Nanobody designs against a bacterial lumazine-binding protein

Target, a lumazine-binding protein from bacteria (possibly one domain of it): MTNDTLDIQRIRQTVQLYFDGMYRSDVEKLKKAFHPSAALMGYFSGNLTRLPLEKWLEMVAARPSPAKNGEEYNMSLVSMDLTETVAVVKVRDYYLGLWFTDYLSLLKIEDTWRIVNKIFHHEPKVKAL
Starting binder, a nanobody (VHH): QVQLVESGGGSVQAGGSLRLSCAASGTISSFATLGWFRQAPGKEREGVAALYGLFDKTYYADSVKGRFTVSLDNAKNTVYLQMNSLKPEDTALYYCAASPLLDSLFRSNVEAYYWGQGTQVTVSA

Computed backbone of the complex, before any changes:
């Protein structure tokens, strides 16, 4: 495999950890997917939201997963833009009754790729202020 | 099964205050959407105030913004609605409601809600 082919495969593996962690509320998979310093940012119900990873993981762990709620798995990678050690991926995921579009920023750290930032949008939306 | 039990309703004069409480049999912080609806006679049920713990955000209906505050006490497993500067238009049956799903518009348009039986709030002129 070329370096780009290996990097694409490894980014897909990190994104799969993210999807599986979201769908099953698997905090250990989410910790493997994210860099510890990562944060999530976006508008929820029209309000600007920023959550450090550690806080978000506590909230994920505190509730039944989409899988336990009987939610159908609907999570997919839409696009990827990769340059050397940096990447941005666009994903769509159905999570706890809402459709989200996430943009994930990733860095190559040793031989793995880690999500360092997530920004998100959800449907149904409230008009932005 | 999760049971939700409201308390704190009653009669007050306009300008007064009440605090509603909702105790849950299960861990209340685990719900993705948690809050209060109300229904006045002859009107549709409307969302009043909500907490979205996953996002650390709140919702308030325009008619109650600045007067009502929703909050969660994890140690007591209880969600509160502090109602200040009450108006006769606030007269309604108030329901505690919780869902494992995100109801971002807070209009009870998701199917998985647990409901309390309601507590009456009556505000006289």
């Amino acid at each position: 495999m070329t370096n780009d082919t290996l990097d694409i495969q490894r980014i897909r593996q990190t994104v799969q950890l993210y999807f599986d962690g979201m769908y099953r509320s698997d905090v250990e998979k989410l910790k493997k997917a994210f860099h510890p310093s990562a944060a999530l940012m976006g508008y929820f119900s029209g309000n600007l939201t920023r959550l450090p990873l550690e806080k978000w993981l506590e909230m994920v762990a505190a509730r039944p997963s989409p899988a336990k709620n009987g939610e159908e798995y609907n999570m997919s990678l839409v696009s990827m833009d990769l340059t050397e050690t940096v990447a941005v991926v666009k994903v769509r995921d159905y999570y706890l009754g809402l459709w989200f579009t996430d943009y994930l920023s990733l860095l190559k750290i040793e031989d793995t790729w880690r999500i360092v930032n997530k920004i998100f949008h959800h449907e149904p939306k409230v008009k932005a202020l | 099964q999760v049971q939700l039990v409201e308390s704190g309703g009653g009669s007050v004069q306009a300008g007064g205050s009440l605090r509603l409480s909702c105790a849950a049999s299960g861990t209340i912080s685990s719900f993705a959407t948690l809050g209060w609806f109300r229904q006045a006679p002859g009107k549709e049920r409307e969302g009043v105030a909500a907490l979205y713990g996953l996002f650390d955000k709140t919702y308030y209906a325009d008619s109650v913004k600045g007067r009502f505050t929703v909050s969660l006490d994890n140690a007591k497993n209880t969600v509160y609605l502090q109602m200040n500067s009450l108006k006769p238009e606030d007269t309604a049956l108030y329901y505690c409601a919780a869902s494992p799903l995100l109801d971002s518009l807070f209009r009870s348009n998701v199917e998985a809600y647990y409901w309390g039986q309601g507590t009456q709030v009556t505000v006289s002129a």

Residues are numbered sequentially along each chain as shown, so the nanobody numbers do not follow a standard antibody scheme. All the structures here are computed, and every outcome is a predicted change in binding rather than a measured one; whether any of these designs really binds is unknown.

The site on the target is largely greasy. Strand residues F44, T49, L98, F100 and F120 form its core, with Y95 close by. On one side lies a helix carrying M59 and V60, followed by R63; on the other are the loop residues L96, G97, P124 and V126. Polar groups sit at the edges, among them N47 and S45. In the starting design, CDR2 does much of the work: F55 packs into the strand core, L54 reaches the helix, Y52 sits on F44, and K57 lies over N47 and T49. From CDR3, L101 and L102 cover the L96 side, S104 meets F44 and S45, and L105 rests on P124 and V126. CDR1 adds S30, against R63.

Design 1. Next to the starting design, the G53F, K57L, L101K variant is predicted to bind the target worse. In the binder, G53 only brushes the target's M59 and R63, K57 packs on N47 and T49 and hydrogen-bonds to the backbone of L48, and L101 covers L96 and G97. The model finds no clear placement for the three new side chains. One plausible factor is the charge that K101 brings to a greasy spot, but the substitutions cannot be separated. The starting design stays the best so far.

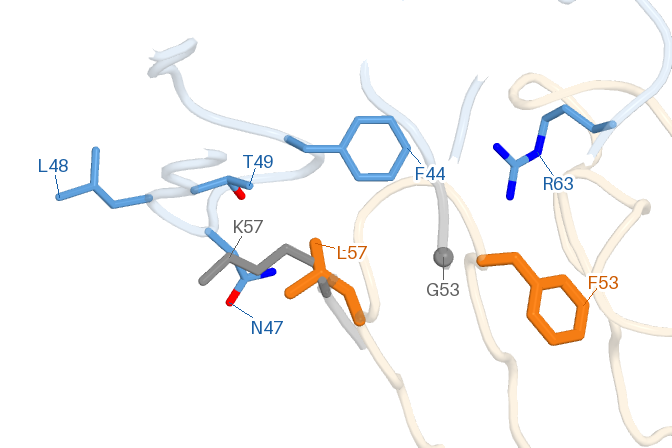
G53F and K57L in close-up, with the old side chains gray, the new ones orange and target residues F44, N47, L48, T49 and R63 blue. Here and below, any dashes link polar atoms that lie close in one sampled model; only those that persist from model to model count as bonds in the text.

Design 2. What F55G does to binding, relative to the best design so far, is predicted to be a large reduction. F55, in CDR2, packs on four target residues: F44, T49, F100 and F120. Glycine has no side chain to put there, and the model no longer places this residue with confidence. As this is a single substitution, the predicted loss belongs to it, probably because the aromatic ring fills a greasy pocket that is otherwise left empty. F55 is kept.

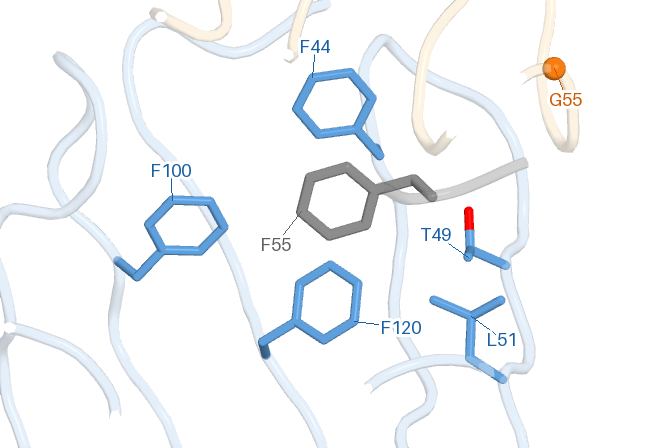
F55G, laid onto the earlier design's pose, with target residues F44, T49, L51, F100 and F120.

Design 3. Against the target, the A32L, G53A, L54M variant is expected to perform far worse than the best design so far. A32 in CDR1 grazes R63 and L96, G53 grazes M59 and R63, and L54 packs on M59, V60, R63 and Y95. None of the replacements gets a reliable position. All three are nonpolar, like the residues they replace, so the contacts do not explain the size of the drop, nor which substitution causes it. None is carried forward.

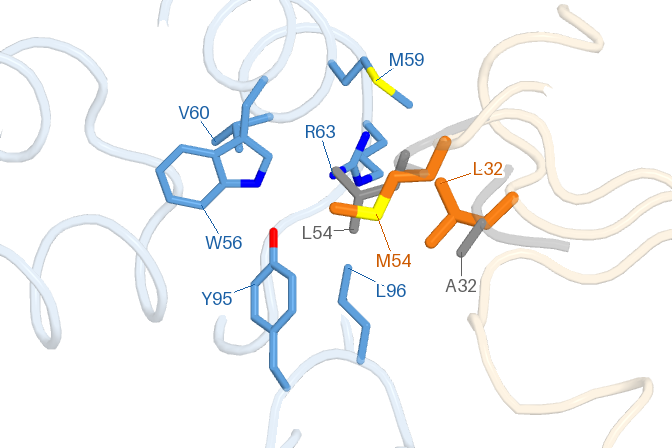
A32L and L54M in close-up, with target residues W56, M59, V60, R63, Y95 and L96.

Design 4. Per the model, K57Y probably boosts affinity for the target. At this CDR2 position, lysine packs on N47 and T49 and hydrogen-bonds to the backbone of L48. Tyrosine gives up that bond and the T49 contact, keeps N47 and gains F44. The likely benefit is an aromatic ring set beside the phenylalanine in place of a charged chain. Y57 is carried forward in the new best design so far.

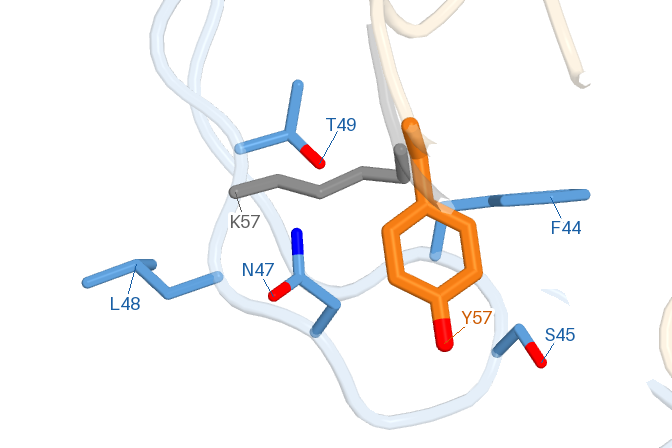
K57Y in close-up, with target residues F44, S45, N47, L48 and T49.

Design 5. Engineered into the best design so far, the Y57S and S104P pair is predicted to tighten binding to the target. S57 still packs on F44, and its side chain hydrogen-bonds to the backbone of F44 and to N47. In CDR3, S104 touches F44, while P104 packs on F44, S45, L98 and H122 and keeps the backbone hydrogen bond to S45. Nearby, Y52 now reaches S45, and the backbones of F55 and T58 bond to T49 and N47. Proline's larger nonpolar surface plausibly helps, though the pair is not separated. Both substitutions are carried forward.

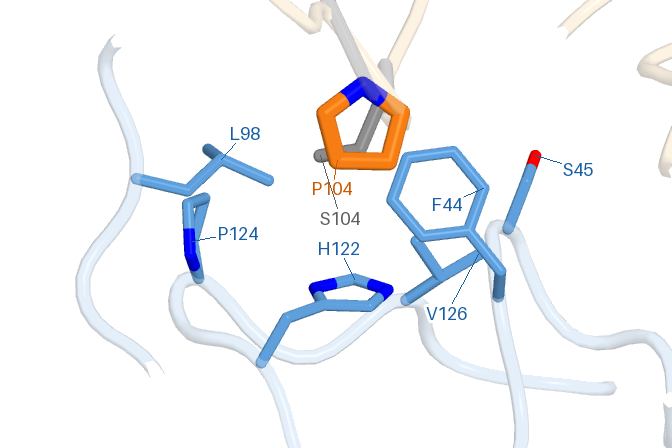
S104P in close-up, with target residues F44, S45, L98, H122, P124 and V126.

Design 6. The Y52N, L101A, L105K variant is predicted to lose a large part of its affinity for the target. N52 keeps F44 but drops S45, A101 only grazes L96 and N69, and K105 holds P124 but leaves V126. S57 also loses its hydrogen bond to N47; a new bond from the backbone of P100 to N69 does not appear to compensate. The likely common thread is less nonpolar surface against a greasy site, with no way to rank the three. The best design so far is unchanged.

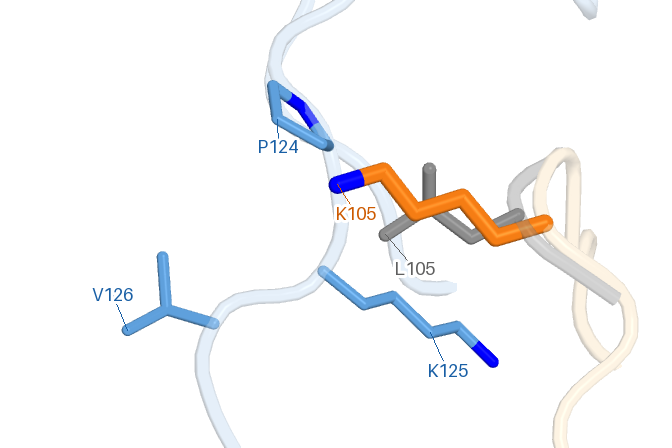
L105K in close-up, with target residues P124, K125 and V126.

Design 7. Next to the best design so far, the F31H, L105F variant is predicted to bind the target far worse. F31, in CDR1, only grazes R63, whereas L105, in CDR3, packs on P124 and V126. Neither replacement holds a steady contact, and the whole binder shifts on the target. Y52 leaves S45, and hydrogen bonds from F55 to T49 and from S57 to the backbone of F44 disappear. Perhaps phenylalanine is too bulky for the place leucine occupies, but F31H may share the blame. Neither is kept.

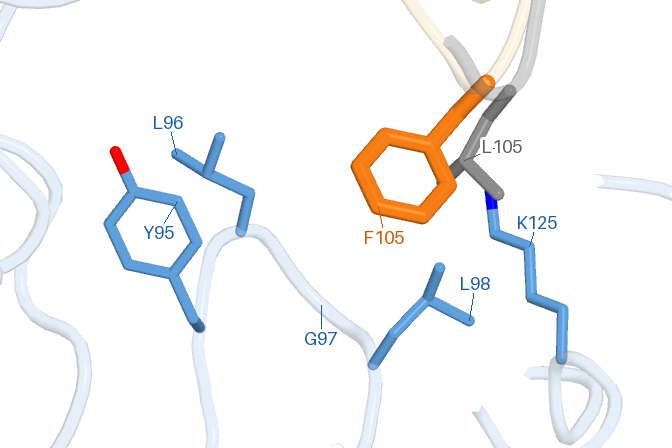
L105F, with the old binder laid onto the new pose and target residues Y95, L96, G97, L98 and K125.

Design 8. What G53P does to binding, relative to the best design so far, is predicted to be essentially nothing. G53 sits in CDR2 at the rim of the interface, just touching M59. Proline touches M59 and R63 equally lightly, while its neighbor L54 stops packing on R63. With so little contact before or after, a small effect is unsurprising. The substitution is not carried forward.

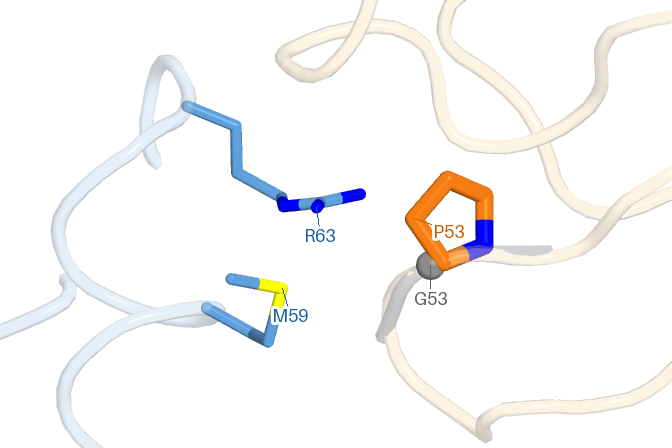
G53P in close-up, with target residues M59 and R63.

Design 9. Against the target, the F55L, P104Q variant is expected to perform far worse than the best design so far. F55 packs on F44, F100 and F120, with a backbone hydrogen bond to T49; P104 covers F44, S45, L98 and H122. The model gives neither replacement a dependable position. Leucine is greasy but lacks the aromatic ring, which may matter among three phenylalanines. Glutamine's polar group could also be costly, and the two effects are not separated. F55 and P104 both stay.

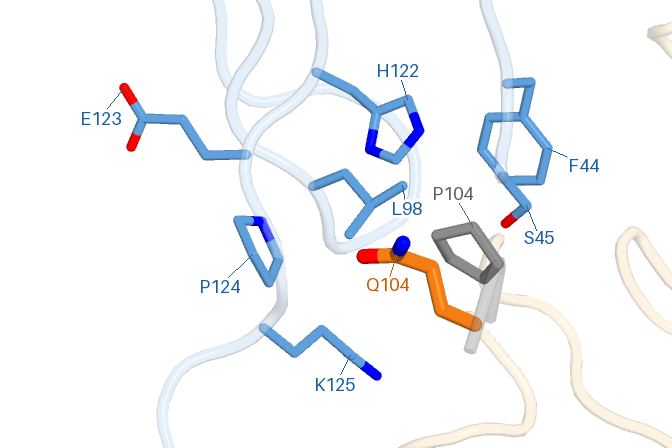
P104Q in close-up, with target residues F44, S45, L98, H122, E123, P124 and K125.

Design 10. Per the model, L101E probably lowers affinity for the target. L101, in CDR3, packs on L96. E101 still does, adds G97 and forms a salt bridge with K125, and L102 gains a backbone hydrogen bond to K125. Against that, L105 loses V126. The new contacts look favorable on paper, so they do not explain the result by themselves; perhaps the cost of taking a charge out of water outweighs the salt bridge. L101 is retained.

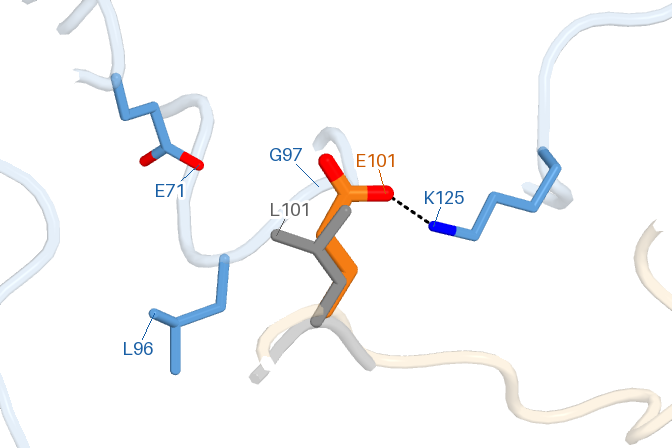
L101E in close-up, with target residues E71, L96, G97 and K125.

Design 11. Engineered into the best design so far, the G53E and S57T pair is predicted to preserve binding to the target. E53 only grazes M59 and R63. T57 packs on F44 and T49 and keeps the hydrogen bond to N47, but gives up the one to the backbone of F44. Elsewhere, P104 gains V126 and F55 loses its backbone bond to T49. Threonine resembles serine in carrying a hydroxyl group, which may be why so little changes. Neither substitution is carried forward.

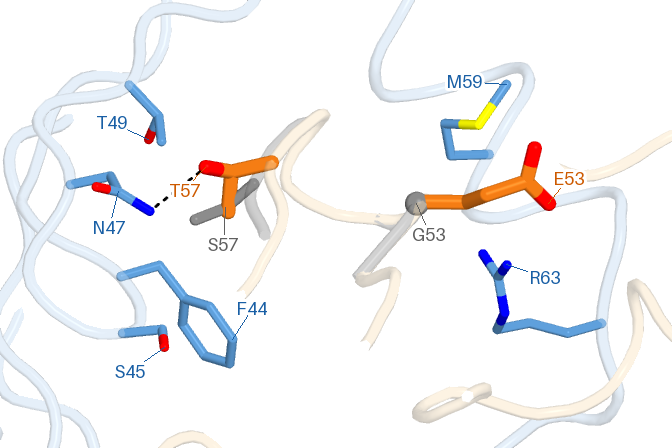
G53E and S57T in close-up, with target residues F44, S45, N47, T49, M59 and R63.

Design 12. The S30L, L54R, S57A variant is predicted to lose affinity for the target by a wide margin. S30 packs on R63, L54 on M59, V60, R63 and Y95, and S57 both packs on F44 and hydrogen-bonds there and to N47. No replacement is placed with confidence. L54R stands out as a likely problem, since it brings a positive charge to a greasy patch beside the target's own R63, but the three are untested apart. The best design so far remains.

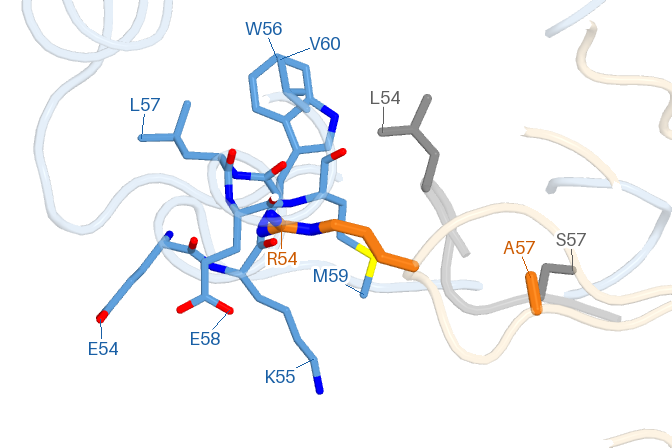
L54R and S57A, laid onto the earlier design's pose, with target residues E54, K55, W56, L57, E58, M59 and V60.

Design 13. Next to the best design so far, the S30Y, A32P, T58W variant is predicted to bind the target better. Y30 packs on R63 and P64, and P32, where alanine merely grazed the target, also packs on P64. In CDR2, W58 packs on N47 and hydrogen-bonds to it, with backbone bonds to S45 and N47. In CDR3, P100 gains a backbone bond to N69 and L102 reaches Y95. Larger side chains probably bury more of the rim, though their shares are unknown. All three are carried forward.

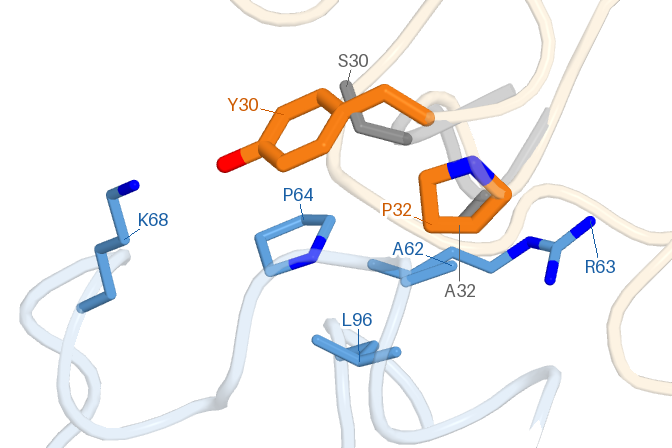
S30Y and A32P in close-up, with target residues A62, R63, P64, K68 and L96.

Design 14. What the S29R, D56S variant does to binding, relative to the best design so far, is predicted to be a reduction. S29, in CDR1, makes a backbone hydrogen bond to R63; R29 packs on A62 instead. D56, in CDR2, forms a salt bridge with K55, while S56 only grazes T49 and L51. Y30 gains A62, but P32 leaves P64, P100 loses its bond to N69, and L102 lets go of Y95. Losing the negative charge opposite K55 is a likely contributor. Neither substitution is kept.

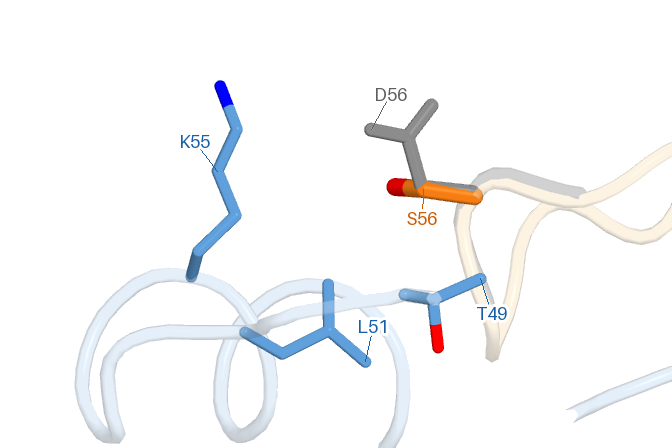
D56S in close-up, with target residues T49, L51 and K55.

Design 15. Against the target, the F31I, F55I, L102Y variant is expected to perform far worse than the best design so far. F31 only grazes R63, but F55 packs on F44, F100 and F120, and L102 on F44, Y95, L96, L98 and F100, with a backbone-to-backbone bond to L96. None of the new side chains settles into a trustworthy position. Isoleucine again removes the ring at 55, a plausible cause, although L102Y also alters a central contact. The best design so far stands.

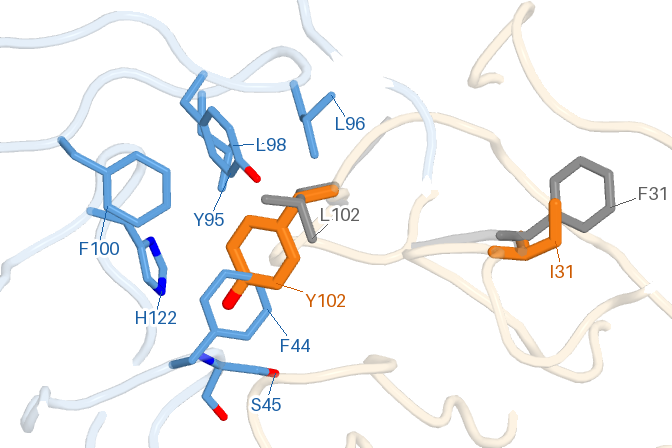
F31I and L102Y, laid onto the earlier design's pose, with target residues F44, S45, Y95, L96, L98, F100 and H122.

The overall best is therefore design 13, predicted to bind far better than the starting design. It differs from the start by S30Y, A32P, K57S, T58W and S104P.

Final binder: QVQLVESGGGSVQAGGSLRLSCAASGTISYFPTLGWFRQAPGKEREGVAALYGLFDSWYYADSVKGRFTVSLDNAKNTVYLQMNSLKPEDTALYYCAASPLLDPLFRSNVEAYYWGQGTQVTVSA

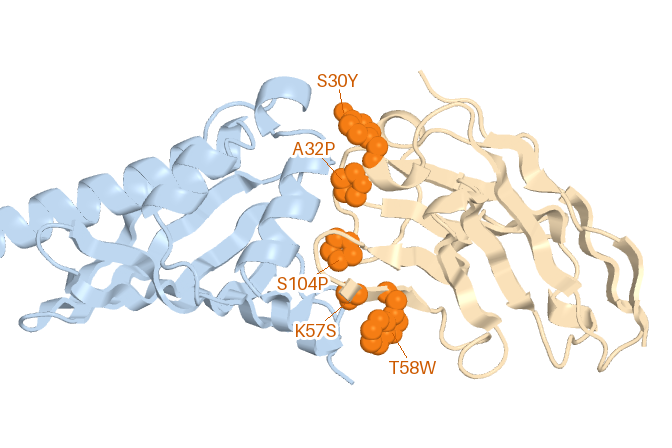
The whole final complex, with the target pale blue, the binder pale orange and the side chains that differ from the start shown as orange spheres.

What this target wants from a binder, as far as the predictions go, is a greasy center with well-chosen polar contacts around it. Position 55 is the clearest case: the model favors phenylalanine among F44, F100 and F120, and F55G alone is enough for a large predicted loss. Leucine at 54, 102 and 105 looks worth keeping, though every change there came with others. At 101, leucine is favored over glutamate even when the latter gains a salt bridge; lysine and alanine also sit in weaker designs, but not alone.

Around this center, proline at 104 suits the patch of F44, S45, L98 and H122, and Y30, P32 and W58 extend the contact over R63, P64 and N47; all of these were predicted to help only in combination. Position 57 accepts tyrosine, serine or threonine, all of which carry a hydroxyl group. An acidic residue at 56 appears useful opposite K55, again with some doubt. Position 53 matters little, since proline there changes almost nothing. The predictions advise against emptying the pocket at 55, putting charge on the greasy L96 side, or placing a positive charge near R63.